Interviewer: The target is flavin reductase: MDLKRLGQISDSFNLQMPKGVFLSARDEDKDNVMTIGWGSIGVMWGKPVLTVVVRYSRYTAELLKNSDVFTVSVPKAGDMKEELRICGKVSGRDMDKFEKAGLTKAQGRTVNAPVILGCETQFECKILYRQSMEPNLLDGEIDKRHYTDHDYHVFYIGEIVDCY

The starting nanobody is: QVQLVETGGGLVQPGGSLKLSCAASGSSISSYSLGWYRQAPGKQRELVATMMESGYADSEDSVKGRFTISRDNAKNTVYLQMNSLKPEDTAVYYCNAEREDEGGLDYWGQGTQVTVSS

The predicted pose of the binder on its target:
Amino acid sequence: MDLKRLGQISDSFNLQMPKGVFLSARDEDKDNVMTIGWGSIGVMWGKPVLTVVVRYSRYTAELLKNSDVFTVSVPKAGDMKEELRICGKVSGRDMDKFEKAGLTKAQGRTVNAPVILGCETQFECKILYRQSMEPNLLDGEIDKRHYTDHDYHVFYIGEIVDCY
Amino acid sequence: QVQLVETGGGLVQPGGSLKLSCAASGSSISSYSLGWYRQAPGKQRELVATMMESGYADSEDSVKGRFTISRDNAKNTVYLQMNSLKPEDTAVYYCNAEREDEGGLDYWGQGTQVTVSS
């Protein structure tokens, strides 16, 4: 993916991200989808990267312990609101979230993880770096506002190896 | 364990405003998805407004532009600001908290009555 295209798609990504996008991961024959609303797109180590965060308690964080890939599927603006709501509320530990939310999944073209059909943009990513948050390094107001239960996030920085 | 208690309901004239509060105790709601639902007599409980764990808030079409959900994690409280109230908004209002990792379990308050009438 070249940097000019990264710039062209960043606007739509940033407008939709706070409204929700789908993060998917797979560990062997187990996969999951969850709704995320925090992340960033940019350049690190001379590569186009997508940073996503997953709380330590989430099932997707468990899958990502044994996988080095993930996908982000971005709905068209105003589309898939109910699907985003479901995937942000129910646990994939106890059910098939793709079936529960009525999502059609497909195998990623490049990485071994599912993508959500019907979304406007697909990002397929290879994890370059992961880091559990260190509470001592966190801004105190952010910690107090978002982490009063101490359920912090793991950062995953993934190279965008395919985008379509 | 989260316990939820709604307050702020009451009788109001059409066109008026109310702000509902939902105080949480037992655990912090900072990582929870939140919602307000309502149930009118003889009808099913319906979604009114949601706030994703990320902070993204949305209201259902029937109340869009009139009702706004918000949260204050420091006070462990979620709010529903209700403006331009109509008689059809008369219902018992419930707050709800849910978190993905809890196996689909969700928490509900006991409800607060909102009555919109002349």

Designer: All structures and binding effects here are predictions, and none of these binders has been made or tested.

Interviewer: The first mutant has T50->N and Y56->V, both in the binder's CDR2. How does it fare?

Designer: It ranks worse than the start. N50 rests against the target's R85, which threonine only grazes, but V56 reaches just K19 where tyrosine also covers P18. Losing the broad ring may be the cost, though the edits aren't separated.

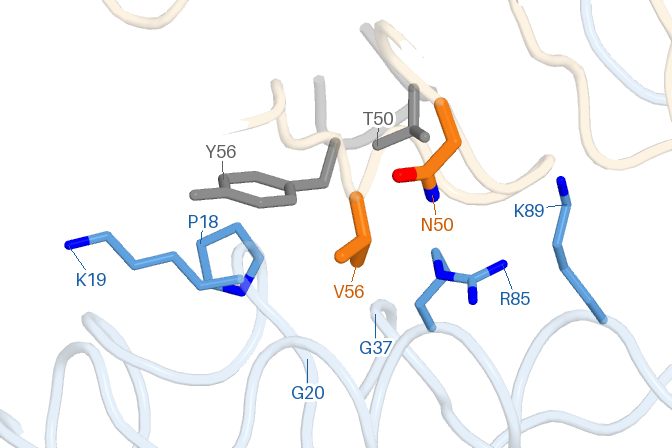
T50->N and Y56->V near target P18, K19 and R85, with old side chains gray, new ones orange and target residues blue. Here and below, any dashes link polar atoms that lie close in one sampled model; a bond that most other predictions lack is treated as absent in the text.

Interviewer: What about S30->N with S31->R, in CDR1?

Designer: The pair is predicted to weaken binding. N30 gives up hydrogen bonds to target T148 and D149 while gaining one to the R145 backbone. R31 forms salt bridges with target D149 and D151, but brings positive charge near R55 and R58. Binder S28 also loses its contacts.

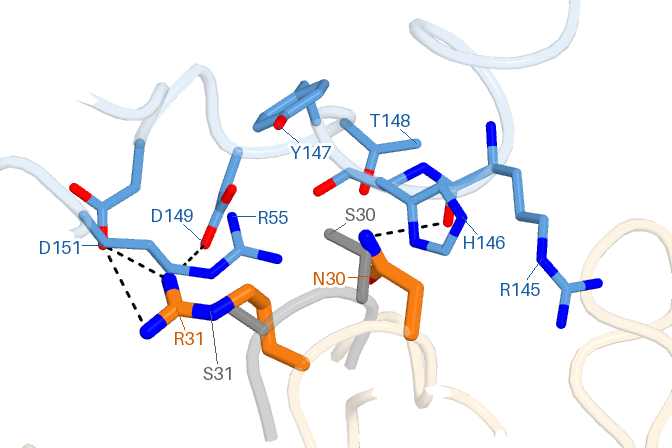
S30->N and S31->R beside target R55, H146, T148, D149 and D151.

Interviewer: And Y56->F together with E100->F, in CDR3?

Designer: That ranks far worse. With no reliable placement for this mutant, its contacts can't explain why. The original E100 pairs with the target's positive R58 and K97, as phenylalanine cannot, but blaming that is a guess.

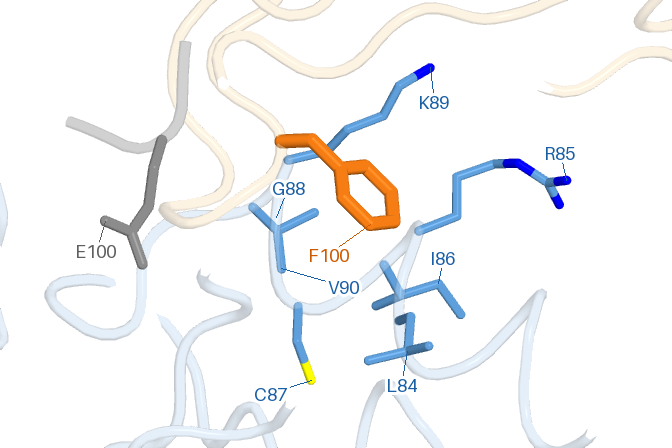
E100->F laid onto the earlier design's pose, near target G88, K89 and V90.

Interviewer: What do S30->T and the CDR3 edit E98->R do?

Designer: The modelled interaction gets weaker. T30 keeps target H146 and T148 as neighbors but loses hydrogen bonds to D149 and the H146 backbone. R98 lies against target K89 and now V90, and arginine beside lysine may be unfavorable.

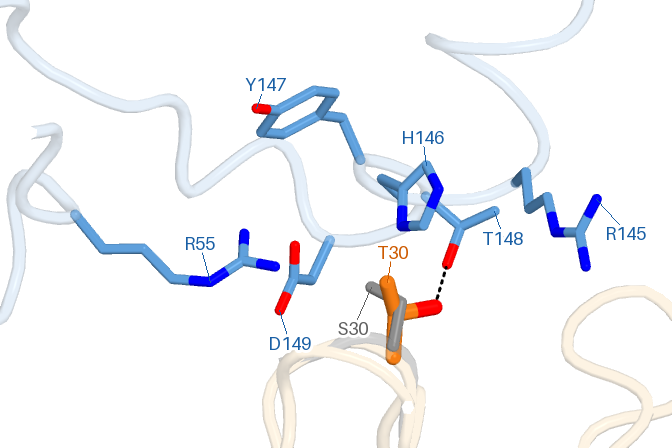
S30->T beside target H146, T148 and D149.

Interviewer: Suppose CDR3 keeps its charges, with E98->D and R99->K?

Designer: Those are predicted to be harmless, but aren't kept. D98 still touches target K89. K99 keeps the salt bridge to target D149 and adds D151, while binder D101 loses its bridge to target R58, so gains and losses may cancel.

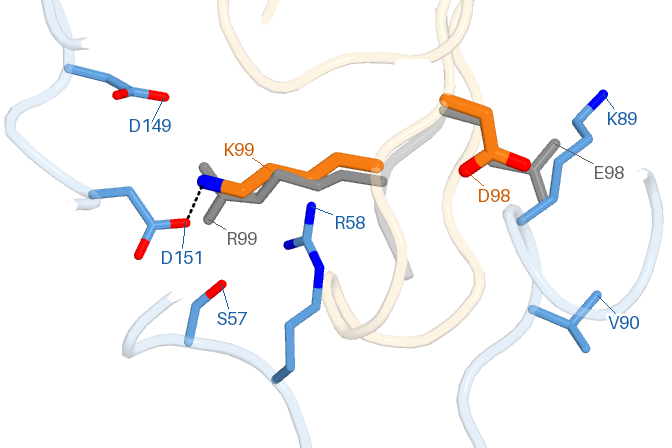
E98->D and R99->K near target R58, K89, D149 and D151.

Interviewer: How about E100->L with D101->E in the same loop?

Designer: This mutant is predicted to bind far more weakly. Leucine removes a charge that pairs with target R58 and K97, but the modelled complex is too uncertain to show a cause.

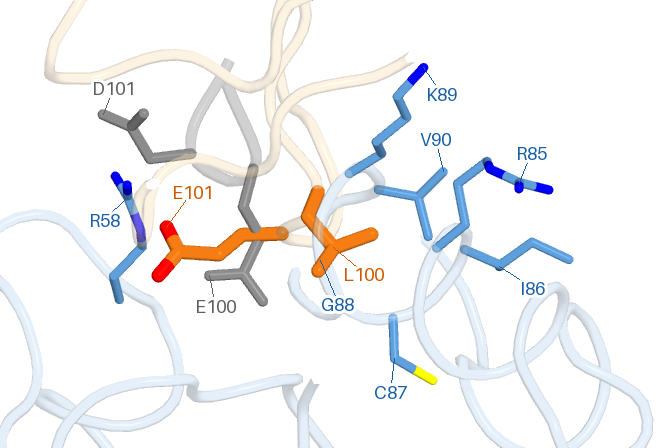
E100->L and D101->E laid onto the earlier design's pose, near target R58, K89 and V90.

Interviewer: And if D101->E comes with S31->R?

Designer: It ranks worse. E101 keeps the bridge to target R58 and gains a hydrogen bond to S57, but approaches the negative D151. R31 again reaches the target's aspartates while sitting near R55 and R58, and binder S28 again loses contact. Both edits bring like charges together, which may offset their gains.

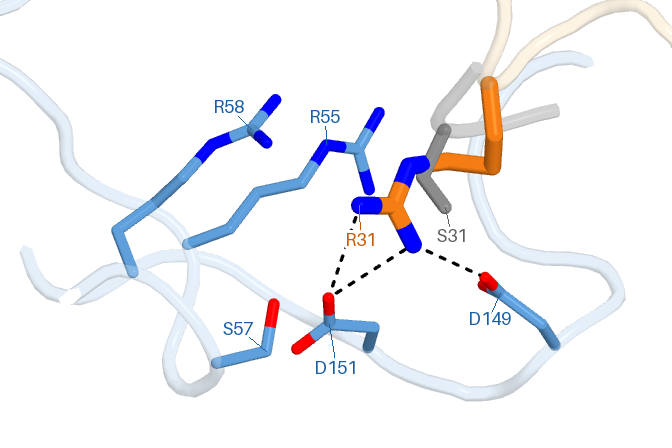
S31->R among target R55, S57, R58, D149 and D151.

Interviewer: What happens with S30->T and T50->D?

Designer: That ranks better and replaces the start as the working design. Where T50 hardly reaches target R85, aspartate forms a salt bridge with it. T30 makes the same contacts as it does alongside E98->R. The new charge pair is a plausible reason, but neither edit is seen alone.

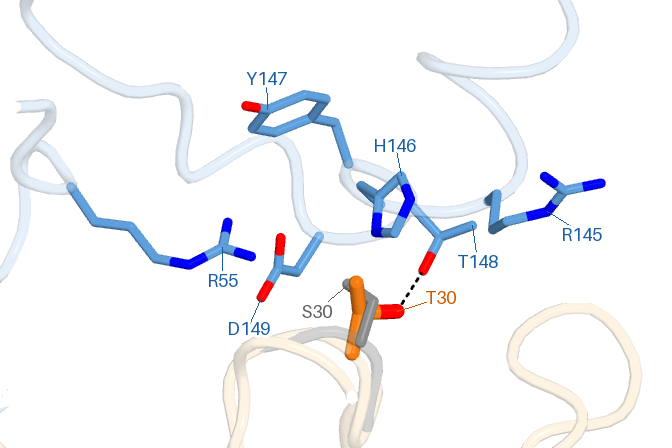
S30->T near target H146, Y147, T148 and D149.

Interviewer: On that working design, what does S31->R do by itself?

Designer: It is predicted to be harmful. Serine hydrogen-bonds to target D149, whereas arginine bridges to D149 and D151 and bonds to S57. Yet it sits close to R55 and R58, and binder R99 comes away from target R58. Repulsion and crowding probably outweigh the added bonds.

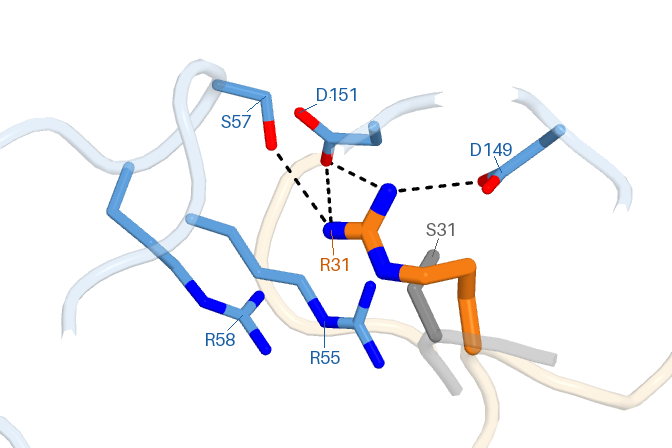
S31->R with target R55, S57, R58, D149 and D151.

Interviewer: Back in CDR2, what about S54->A and Y56->W?

Designer: The modelled interaction weakens. A54 still lies against target G37 and W38, but its backbone hydrogen bond to W38 is gone. W56 touches the same P18 and K19 as tyrosine, so the larger ring seems to offer little in return.

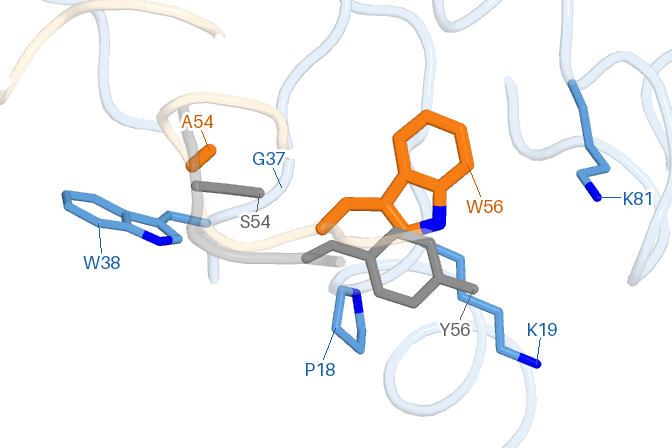
S54->A and Y56->W beside target P18, K19, G37 and W38.

Interviewer: And S54->Y alone?

Designer: That is predicted to strengthen binding, and it joins the working design. Tyrosine retains serine's contacts with target G37 and W38, extends across K19, G20, T35 and I36, and hydrogen-bonds to the K19 backbone. Binder M52 also settles against target R85, G88 and K89. The ring appears to fill space that serine leaves empty.

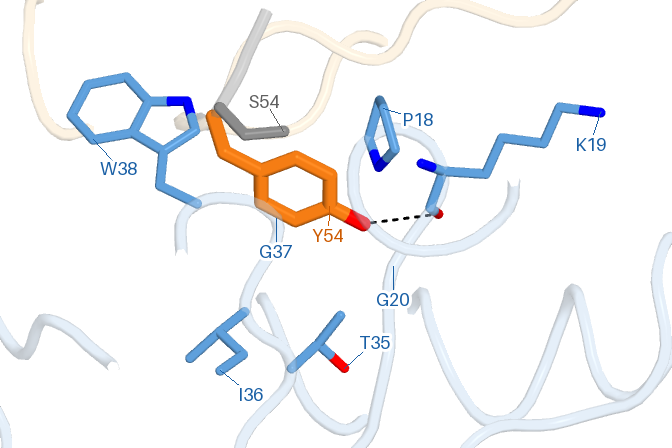
S54->Y among target K19, G20, T35, I36, G37 and W38.

Interviewer: How does T30->D fare with the CDR2 edit M52->W?

Designer: It ranks far worse. D30 gains hydrogen bonds to the target backbone from Y147 to D149, but puts its negative charge near D149. W52 leaves methionine's patch for target K19, while binder Y54 loses its hold on K19 and G20. Either the repulsion or the disturbed tyrosine could be responsible.

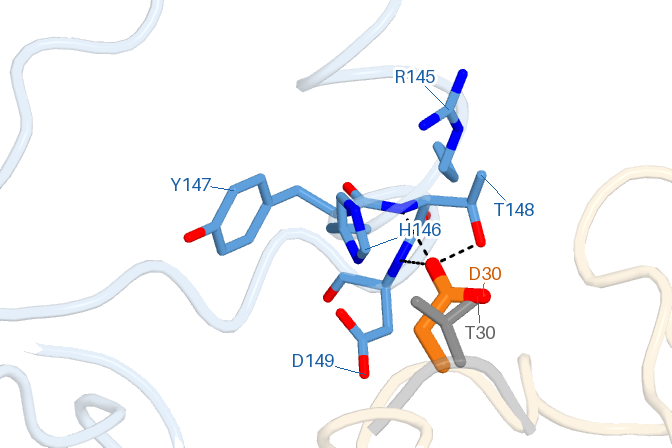
T30->D beside target H146, Y147, T148 and D149.

Interviewer: What of S28->R, in CDR1, with Y56->F?

Designer: The ranking is about the same, so the working design stays. R28 loses the hydrogen bond to target T148 but still touches D149. F56 meets target K19 as tyrosine does, suggesting that the hydroxyl matters little.

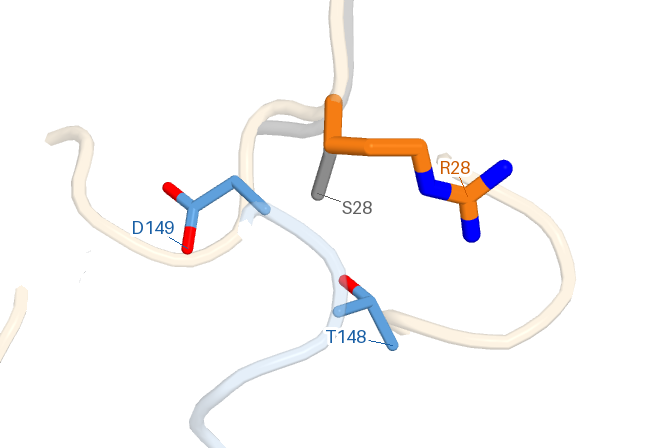
S28->R beside target T148 and D149.

Interviewer: What does E100->L do alone?

Designer: It is predicted to be harmless, though it isn't carried forward. The salt bridge to target K97 goes, and leucine adds contact with M34, G88 and K89, perhaps compensating. Binder R99 also loses its bridge to target D149. The earlier poor result with leucine may therefore depend on D101->E or on the older design.

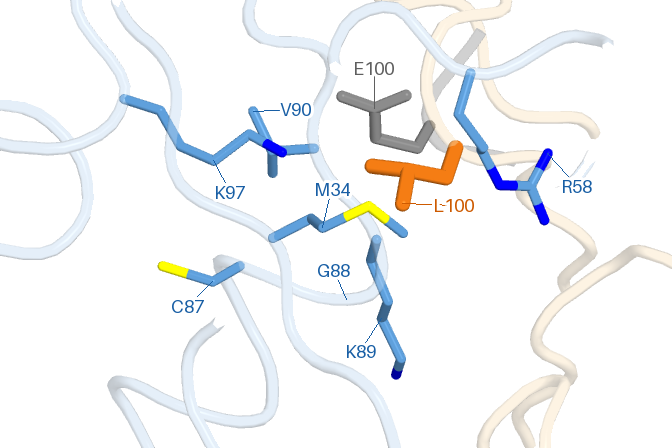
E100->L among target M34, R58, G88, K89, V90 and K97.

Interviewer: And Y54->N?

Designer: Predicted binding becomes far weaker. Asparagine hydrogen-bonds to the target backbone at P18 and G37, but of the surface tyrosine covers, it rests only against W38. Binder M52 loses its contacts too. Polar bonds apparently can't replace the ring's broad fit.

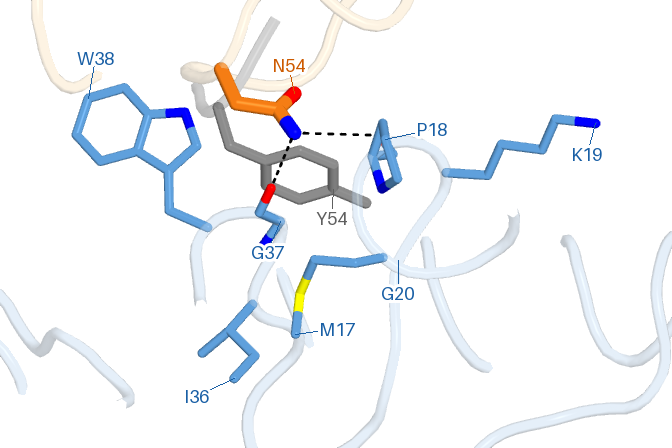
Y54->N near target P18, K19, G37 and W38.

Interviewer: What about E98->V with D101->S, in CDR3?

Designer: This mutant is predicted to bind more tightly, and both edits enter the working design. V98 touches target K89 as glutamate does, while S101 only brushes R93 and aspartate's former partner S57. Those contacts explain little. The benefit may be indirect: binder E100 gains a hydrogen bond to target S91 and a salt bridge to R93, and binder R99 moves away from the target's positive R58.

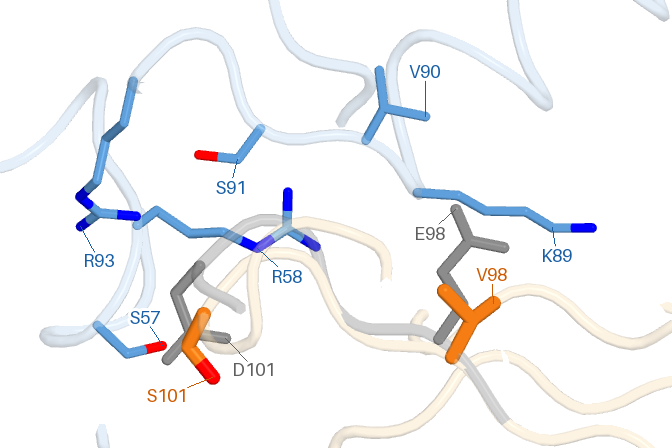
E98->V and D101->S near target S57, R58, K89, S91 and R93.

Interviewer: Returning to CDR2, what does D50->L do?

Designer: The modelled interaction is essentially unchanged, and D50 stays. Leucine loses the salt bridges to target R85 and K89 but lies against both residues, while binder D58 picks up a bridge to R85. Charge at 50 thus seems dispensable here, perhaps because arginine and lysine also offer nonpolar stems.

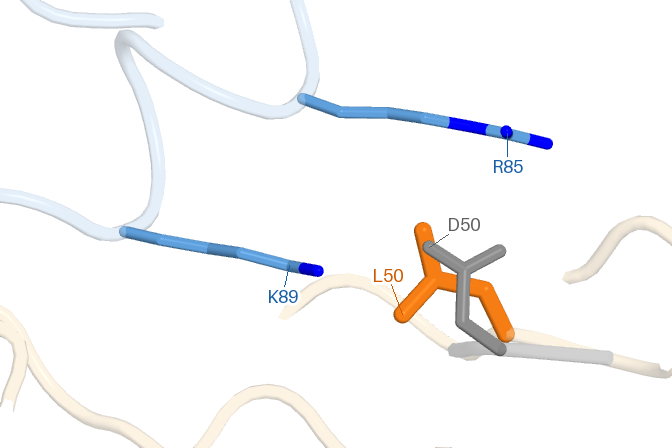
D50->L beside target R85 and K89.

Interviewer: And S33->P, in CDR1, with Y54->V?

Designer: Together they are predicted to be very harmful. P33 touches target K89 as serine does, but V54 retains only G37 from tyrosine's whole patch. That loss fits the asparagine result, although proline may also strain the backbone.

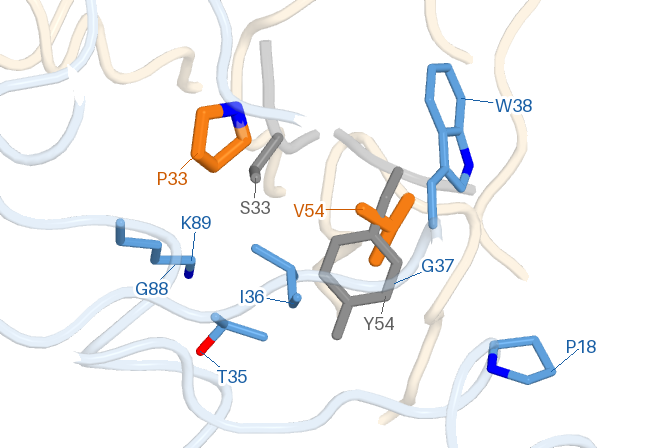
S33->P and Y54->V near target T35, I36, G37, W38 and K89.

Interviewer: Which design comes out best overall?

Designer: The working design with S30->T, T50->D, S54->Y, E98->V and D101->S. It ranks far better than the start, and its interface is predicted with confidence. Its sequence is: QVQLVETGGGLVQPGGSLKLSCAASGSSITSYSLGWYRQAPGKQRELVADMMEYGYADSEDSVKGRFTISRDNAKNTVYLQMNSLKPEDTAVYYCNAVRESEGGLDYWGQGTQVTVSS

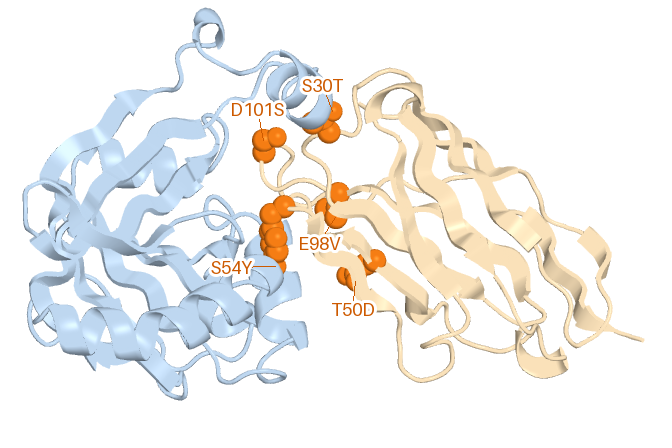
The whole final complex, with the target pale blue, the binder pale orange and side chains that differ from the start as orange spheres.

Interviewer: So what does this target want from a binder?

Designer: The predictions most clearly favor tyrosine at binder position 54, covering target K19, G20 and T35 through W38, with the binder's M52 against R85, G88 and K89. Much of the remaining site is positive, and the binder answers with acids: D50, D58 and E60 face the target's K81, R85 and K89 patch, E53 pairs with R55 and R58, and E100 with R93. Not every charge is needed, since leucine is tolerated at 50 and, before the CDR3 edits, at 100.

Small polar residues at 30 and 31 suit the target's T148 and D149, an aromatic ring at 56 sits against K19, and valine at 98 with serine at 101 is favored as a pair. The predictions disfavor arginine at 31, next to the target's own arginines, and smaller replacements for Y54. Aspartate at 30 combined with tryptophan at 52 is also best avoided.